The target was a KEOPS complex subunit from Candidatus Bathyarchaeota archaeon.

Target sequence: MKAEIKIFYKNENHAEAIAKALQPDNFSTPPKIKVKTINVKNIVVSKVECKKKIESFIETIDDLLRCLQVAENILKKL

Starting antibody Fv, numbered sequentially along each chain: VH: EVQLVESGGGLVQPGGSLRLSCAASEFIFSKYEISWVRQAPGKGLEWVSVIDDDGNIYYADSVKGRFTISRDNSKNTLYLQMNSLRAEDTGVYYCARENERIGIYWGQGTLVTVSS VL: DIQMTQSPSSLSASVGDRVTITCQASQDIDDYVNWYQQKPGKAPKLLIFDAYIRLTGVPSRFSASGSGTDFTFTISSLQPEDIATYYCHQGYSNVETFGQGTRLEIK

The predicted pose of the binder on its target:
Amino acid sequence: MKAEIKIFYKNENHAEAIAKALQPDNFSTPPKIKVKTINVKNIVVSKVECKKKIESFIETIDDLLRCLQVAENILKKL
Amino acid sequence: EVQLVESGGGLVQPGGSLRLSCAASEFIFSKYEISWVRQAPGKGLEWVSVIDDDGNIYYADSVKGRFTISRDNSKNTLYLQMNSLRAEDTGVYYCARENERIGIYWGQGTLVTVSS
Amino acid sequence: DIQMTQSPSSLSASVGDRVTITCQASQDIDDYVNWYQQKPGKAPKLLIFDAYIRLTGVPSRFSASGSGTDFTFTISSLQPEDIATYYCHQGYSNVETFGQGTRLEIK
């Protein structure tokens, strides 16, 4: 199973900060699920690949989105 | 804004050597992949080499053993040492800042001519 | 190395025409294909990355699609400023590869 999340920001600095916050080391990733996050200019792309059951896949996407929400809240205070 | 400026191109005889530089500014140089891409006159783009932010280095087969990529993070400069040059190495050499092998920012290029 | 076979090598079209360029990879590369535009005397410019994601500021007439081995780049309505050479590129492996390029001209 594969999923891709694309987020368009107003500027590159915001996208880079979000991409940094969404690195796998910054949230829990199950051992057999691959998560890759990059930014290209103002665009953040997260790719999630899972060969396990869909429940684990959904949980990983949820964790990614929670990490995004936390990162967005931190950037709003700046 | 991000800037990359190549230099060091020129005319050289076959078998000779040349060192190209790519001066980088407006970003934290050590945190990015930087690559060399070349283009022979009237021809297509050919990837040459990359050095990533972990210091891993990769080369095209056409230049392995003859070219050496390096970076000096204290000078924000990428280098390409080209030895045993051949006529087919003639072209414009670009440096590019990459993320996961996606070339986002490019320099203007520097011309290398290898001719007798 | 992964080879990228791009076609056609050149193309002549009229303003307003739909233009299609194809690229075939020698192996499955998922969606790790990028499309560059290069105008004469200039450095390449990234238009589309990861097979279909258009950069902000790139006109909506540019689009691309594909996954696996077969990839397509389309200009829906050709404009005079679109005269350039277009390259597909794979970033799947540590050794990058460009297609041969497609030179696009206006009739």

All structures and effects on binding were computed, and none was tested experimentally.

## Candidate 1

The replacements VL Y52->G and I53->A were expected to reduce affinity sharply relative to the starting design, the initial reference. In CDR-L2, Y52 had hydrogen-bonded to target E4 and rested against E4 and K6, while I53 lay against target K6, I43 and V45. The candidate could not be placed reliably on the target, plausibly because the small side chains left this strand surface uncovered.

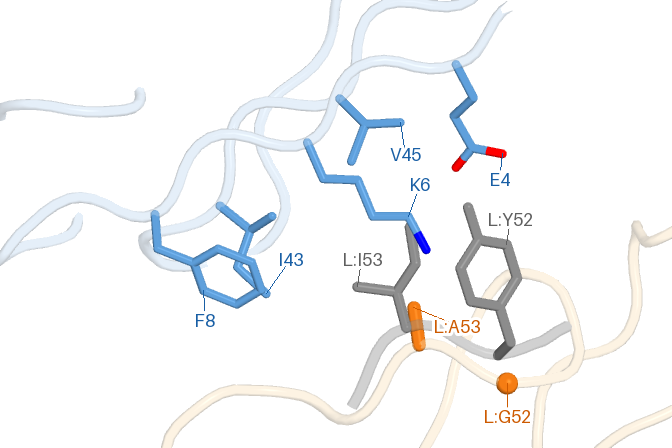
VL Y52->G and I53->A near target E4, K6, I43 and V45, with old side chains gray, new ones orange and target residues blue. The close-ups each come from a single predicted structure, whose polar contacts are dashed; the discussion ignores those that don't recur across predictions.

## Candidate 2

With VL D31->E and Y32->A in CDR-L1, predicted affinity was essentially unchanged, and the reference was retained. E31 kept the salt bridge to target K47 without sitting close to the like-charged target E4, and Y32 had only grazed target K36 and K47. Elsewhere, VL D50 no longer lay near target E4, but VH N99 lost contact with target I38, so small gains and losses may have cancelled.

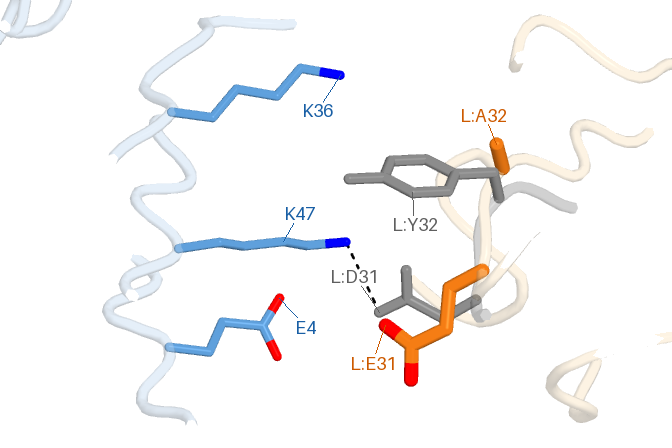
VL D31->E and Y32->A with target E4, K36 and K47.

## Candidate 3

Combining VH R97->L with VL I53->L was expected to reduce affinity. R97, in CDR-H3, had formed a salt bridge with E12 on a target helix, which leucine cannot do. The VL replacement preserved hydrophobicity but altered the branching against target K6, I43 and V45. No dependable binding geometry emerged, and the two effects could not be separated.

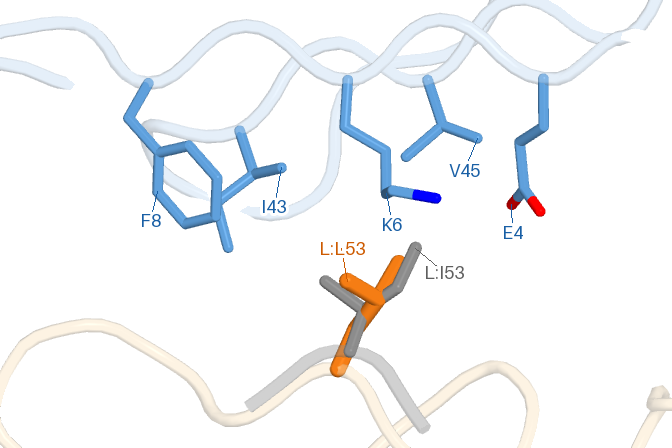
VL I53->L beside target E4, K6, F8, I43 and V45.

## Candidate 4

VH Y105->W, VL D31->F and VL Y52->F together gave a large expected reduction in affinity. Y105, in CDR-H3, had hydrogen-bonded to target E12 and nestled against E12 and K41. The replacements removed its hydroxyl, the VL Y52 hydroxyl and the carboxylate paired with target K47. The position of the Fv became uncertain, suggesting that aromatic bulk could not substitute for these polar groups.

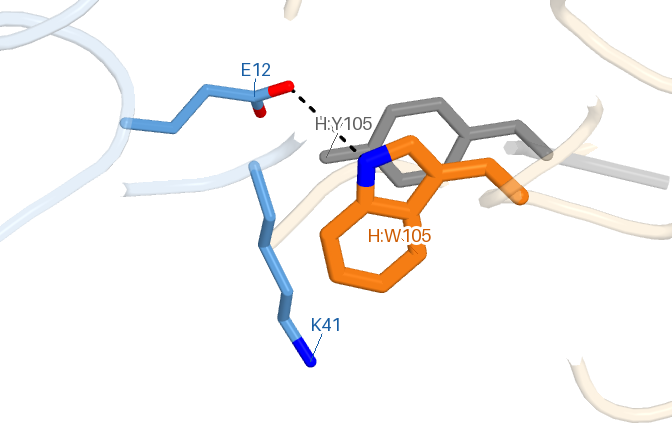
VH Y105->W with target E12 and K41.

## Candidate 5

A steep reduction in affinity was expected for VL F49->N with Y52->F. The framework residue F49 had covered a hydrophobic patch formed by target V40, I43 and V45, for which the smaller, polar asparagine was probably a poor match. Phenylalanine at VL 52 also lacked the hydroxyl for bonding to target E4. The modeled complex was too uncertain to assign new contacts.

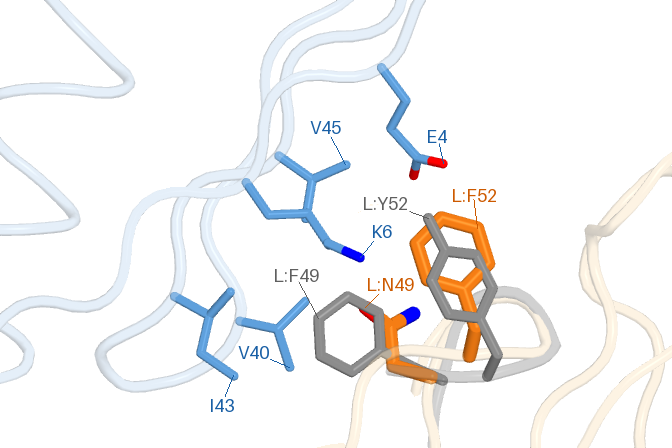
VL F49->N and Y52->F, overlaid on the reference pose, with target E4, K6, V40, I43 and V45.

## Candidate 6

VL F49->Y and L55->T were expected to reduce affinity greatly. Tyrosine added a hydroxyl to the ring facing target V40, I43 and V45, while threonine shortened the CDR-L2 side chain that had leaned on target K41. No trustworthy pose was obtained. Added polarity around the hydrophobic patch was a possible cause, although neither replacement was tested alone.

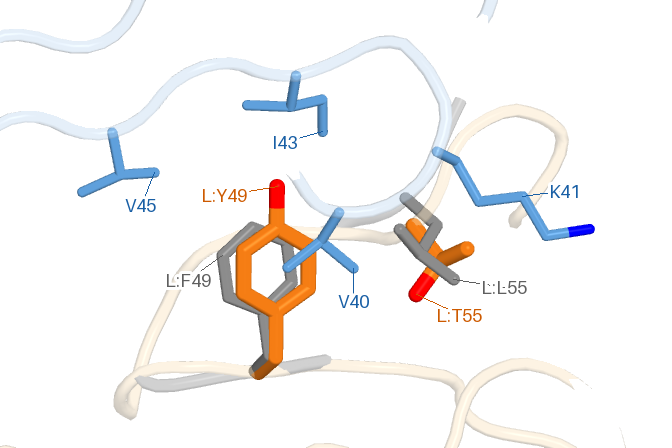
VL F49->Y and L55->T, overlaid on the reference pose, with target V40, K41, I43 and V45.

## Candidate 7

VH G103->I and VL R54->K were expected to enhance affinity substantially, and this candidate became the reference. Neither residue at VH 103 made persistent contact with the target, and both residues at VL 54 only brushed target F8 and I43. The contacts therefore did not explain the gain. Isoleucine might have restricted the flexibility of CDR-H3, but this remained conjecture.

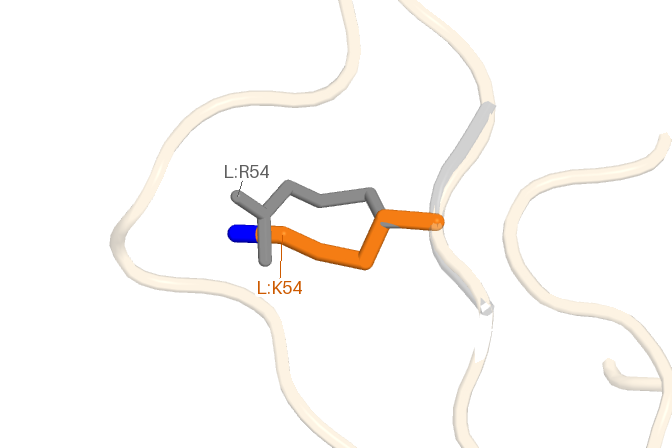
VL R54->K, with no target residue close enough to be drawn.

## Candidate 8

Against the new reference, VH Y105->F, VL D31->E and VL Y52->F were expected to reduce affinity. The phenylalanines lay against target E12 and K41 (VH) and target E4 (VL), but the hydrogen bonds to both glutamates disappeared. Unlike in candidate 2, VL E31 made only marginal contact with target K47. Ring contact alone apparently did not compensate for the combined polar losses.

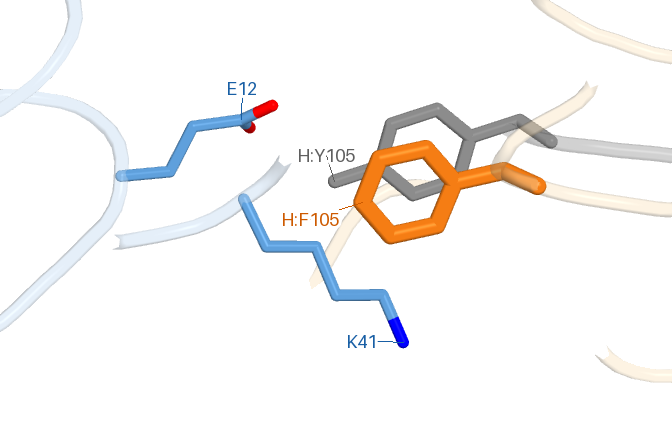
VH Y105->F with target E12 and K41.

## Candidate 9

Introducing VH F29->I, Y32->R and E100->Q was expected to enhance affinity, and all three were carried forward. In CDR-H1, R32 turned a hydrogen bond with the helical target residue E16 into a salt bridge. In CDR-H3, Q100 kept contact with target I38 and added hydrogen bonds to target K36 and the T37 backbone; its amide can donate as well as accept such bonds. VH 29 had no stable target contact before or after. Either polar change could have contributed.

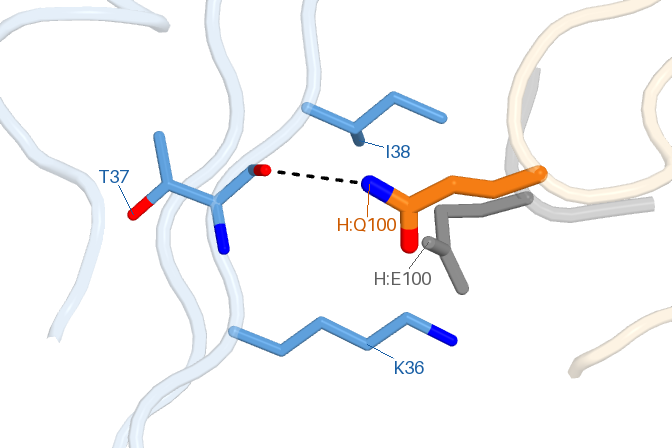
VH E100->Q with target K36, T37 and I38.

## Candidate 10

VH I102->V with VL Y32->Q was expected to enhance affinity, making this candidate the reference. Local contacts changed little: V102, like I102, skimmed target I38 and V40, and Q32 preserved the hydrogen bond that Y32 made to target K36 in the preceding reference. Elsewhere, VH N99 gained a hydrogen bond to target N39, and VL L55 settled against target V40. The smaller side chains may have let neighboring residues seat better.

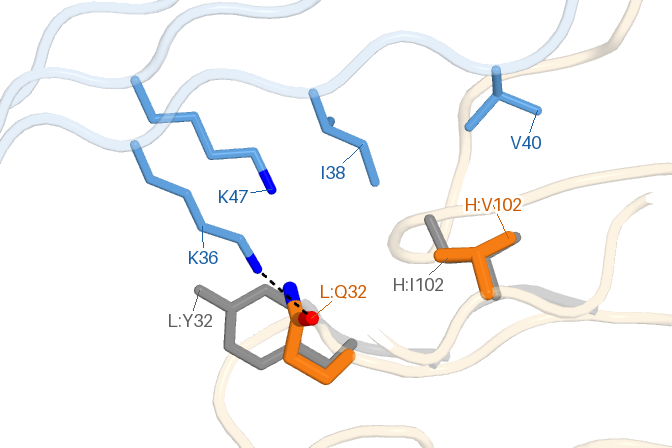
VL Y32->Q and VH I102->V with target K36, I38, V40 and K47.

## Candidate 11

For VH N99->I, VL D50->E and VL I53->S, the expected reduction in affinity was large. N99 had hydrogen-bonded to target N39, including its backbone, a role unavailable to an isoleucine side chain. Glutamate lengthened the CDR-L2 residue salt-bridged to target K47, and serine removed nonpolar bulk from target K6 and V45. The binding mode was unresolved, and no single replacement could be blamed.

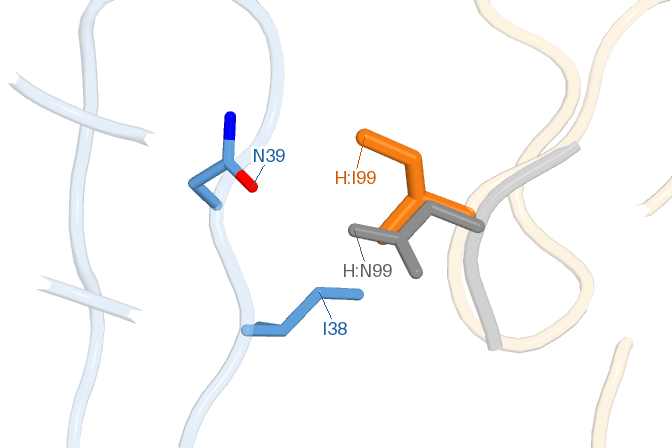
VH N99->I, overlaid on the reference pose, with target I38 and N39.

## Candidate 12

VH I28->T and VL L55->D were expected to reduce affinity. VH 28 had no lasting target contact in either form. D55 gave up the leucine's contact with target V40 and formed a salt bridge with K41 in a target loop, while VL D50 gained one with target K36. The new ion pairs may not have repaid the lost nonpolar contact and the cost of desolvating a carboxylate.

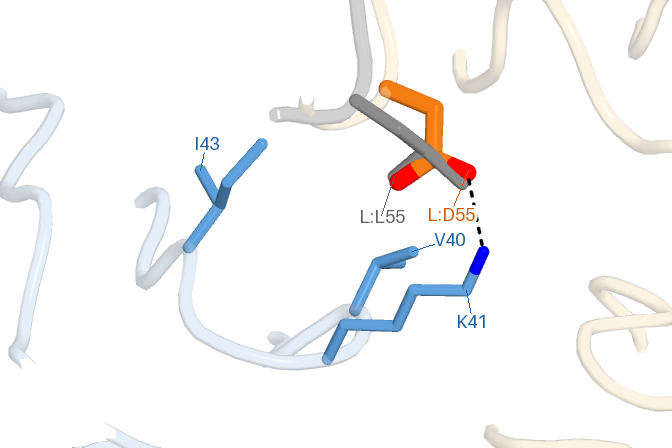
VL L55->D with target V40, K41 and I43.

## Candidate 13

Together, VH Q100->Y, VH Y105->E and VL K54->W were expected to reduce affinity markedly. Y100 still met target I38 but lacked the hydrogen bond to the T37 backbone. E105 paired with target K41 but abandoned target E12, whose charge it shared, and W54 only grazed target I43. VH I104 and VL L55 also lost contact with target K41 and V40, respectively, suggesting a wider loosening of the interface.

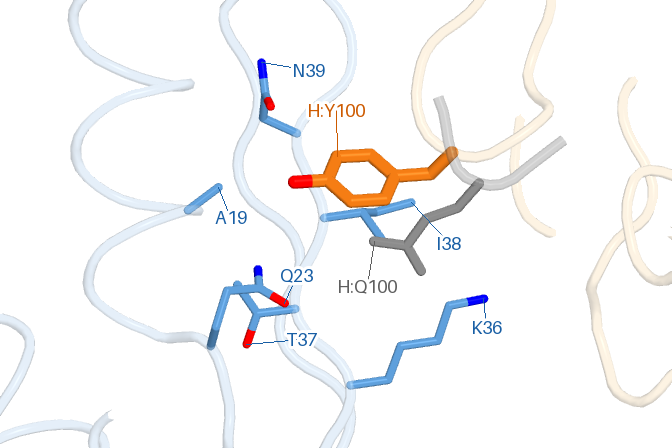
VH Q100->Y with target Q23, K36, T37, I38 and N39.

## Candidate 14

Affinity was expected to fall with VH R32->G and VL K54->D. Glycine eliminated the salt bridge to target E16 and offered no steady contact in its place. VL 54 remained peripheral, with aspartate just reaching target I43. The lost ion pair was the more evident explanation, although the charge reversal could also have mattered.

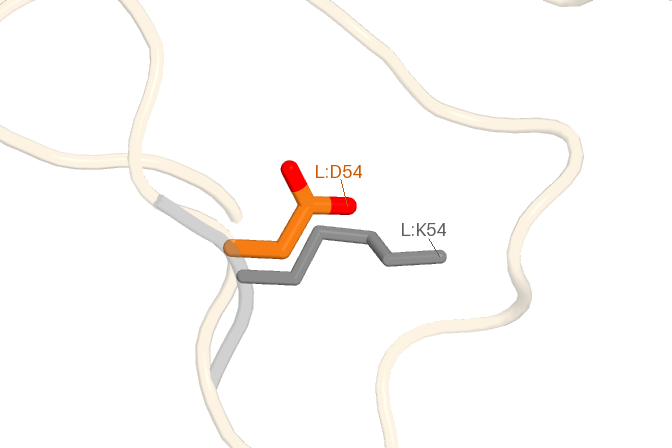
VL K54->D, with no target residue near enough to be shown.

## Candidate 15

The pair VH R97->N and VL D31->V was expected to reduce affinity. The shorter, neutral N97 no longer engaged target E12, and V31 kept only faint contact with target K47. Both salt bridges were thus lost, which probably outweighed any benefit from removing the acidic D31 from the vicinity of target E4.

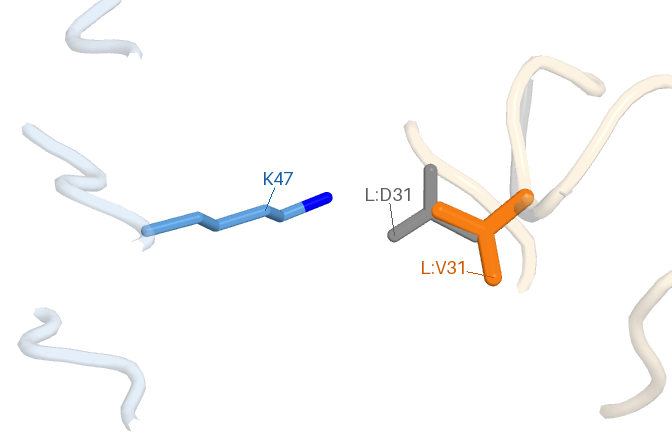
VL D31->V with target K47.

## Candidate 16

VH R32->Y, VL Q32->E and VL L55->E led to an expected reduction in affinity. The restored tyrosine hydrogen-bonded to target E16 and lay against it, but without a salt bridge. VL E32 and D50 formed ion pairs with target K36, as did E55 with target K41. However, VL 55, F49 and I53 lost contact with target V40, I43 and K6, respectively. As in candidate 12, extra salt bridges apparently failed to offset weaker packing.

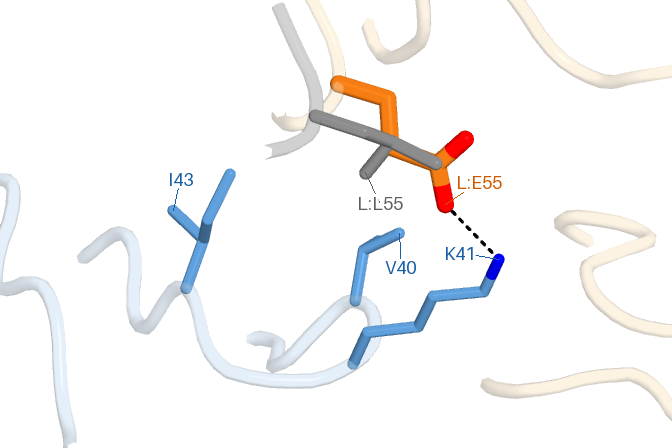
VL L55->E with target V40, K41 and I43.

## Final design and target preferences

Candidate 10 was the best overall, with a confidently modeled interface and much higher predicted affinity than the starting design. It carried VH F29->I, Y32->R, E100->Q, I102->V and G103->I, along with VL Y32->Q and R54->K.

Final sequence: VH: EVQLVESGGGLVQPGGSLRLSCAASEFIISKREISWVRQAPGKGLEWVSVIDDDGNIYYADSVKGRFTISRDNSKNTLYLQMNSLRAEDTGVYYCARENQRVIIYWGQGTLVTVSS VL: DIQMTQSPSSLSASVGDRVTITCQASQDIDDQVNWYQQKPGKAPKLLIFDAYIKLTGVPSRFSASGSGTDFTFTISSLQPEDIATYYCHQGYSNVETFGQGTRLEIK

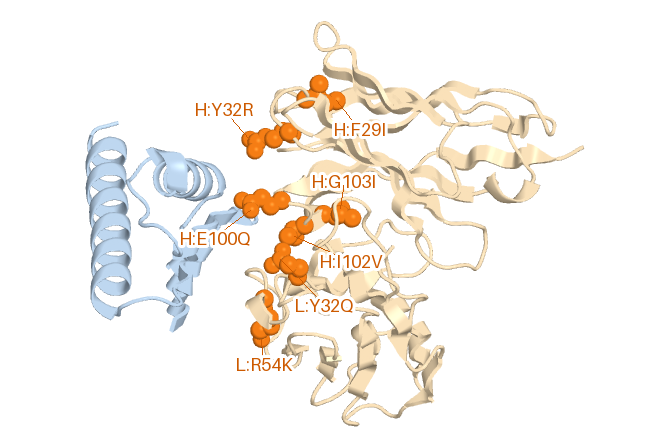
The final complex, with the target pale blue, the Fv pale orange and side chains that differ from the start as orange spheres.

Because replacements were always combined, preferences at single positions remained inferences. The predictions favored nonpolar coverage of target V40, I43 and V45, supplied by phenylalanine at VL 49 and by isoleucine or leucine at VL 53, VL 55 and VH 104, namely I53, L55 and I104. They favored arginines at VH 32 and 97 opposite target E16 and E12, and aspartates at VL 31 and 50 opposite target K47, with glutamate at VL 31 tolerated in one setting.

Hydrogen bonding was best served by tyrosines at VH 105 and VL 52, facing target E12 and E4, and by amides at VH 99, VH 100 and VL 32, facing target N39, the T37 backbone and K36. Isoleucine at VH 103 and lysine at VL 54 were favored as a pair, despite making little direct contact. The predictions argued against removing the tyrosine hydroxyls or the arginine charges, making the hydrophobic residues smaller or more polar, and trading nonpolar contact for additional salt bridges to the target's lysines.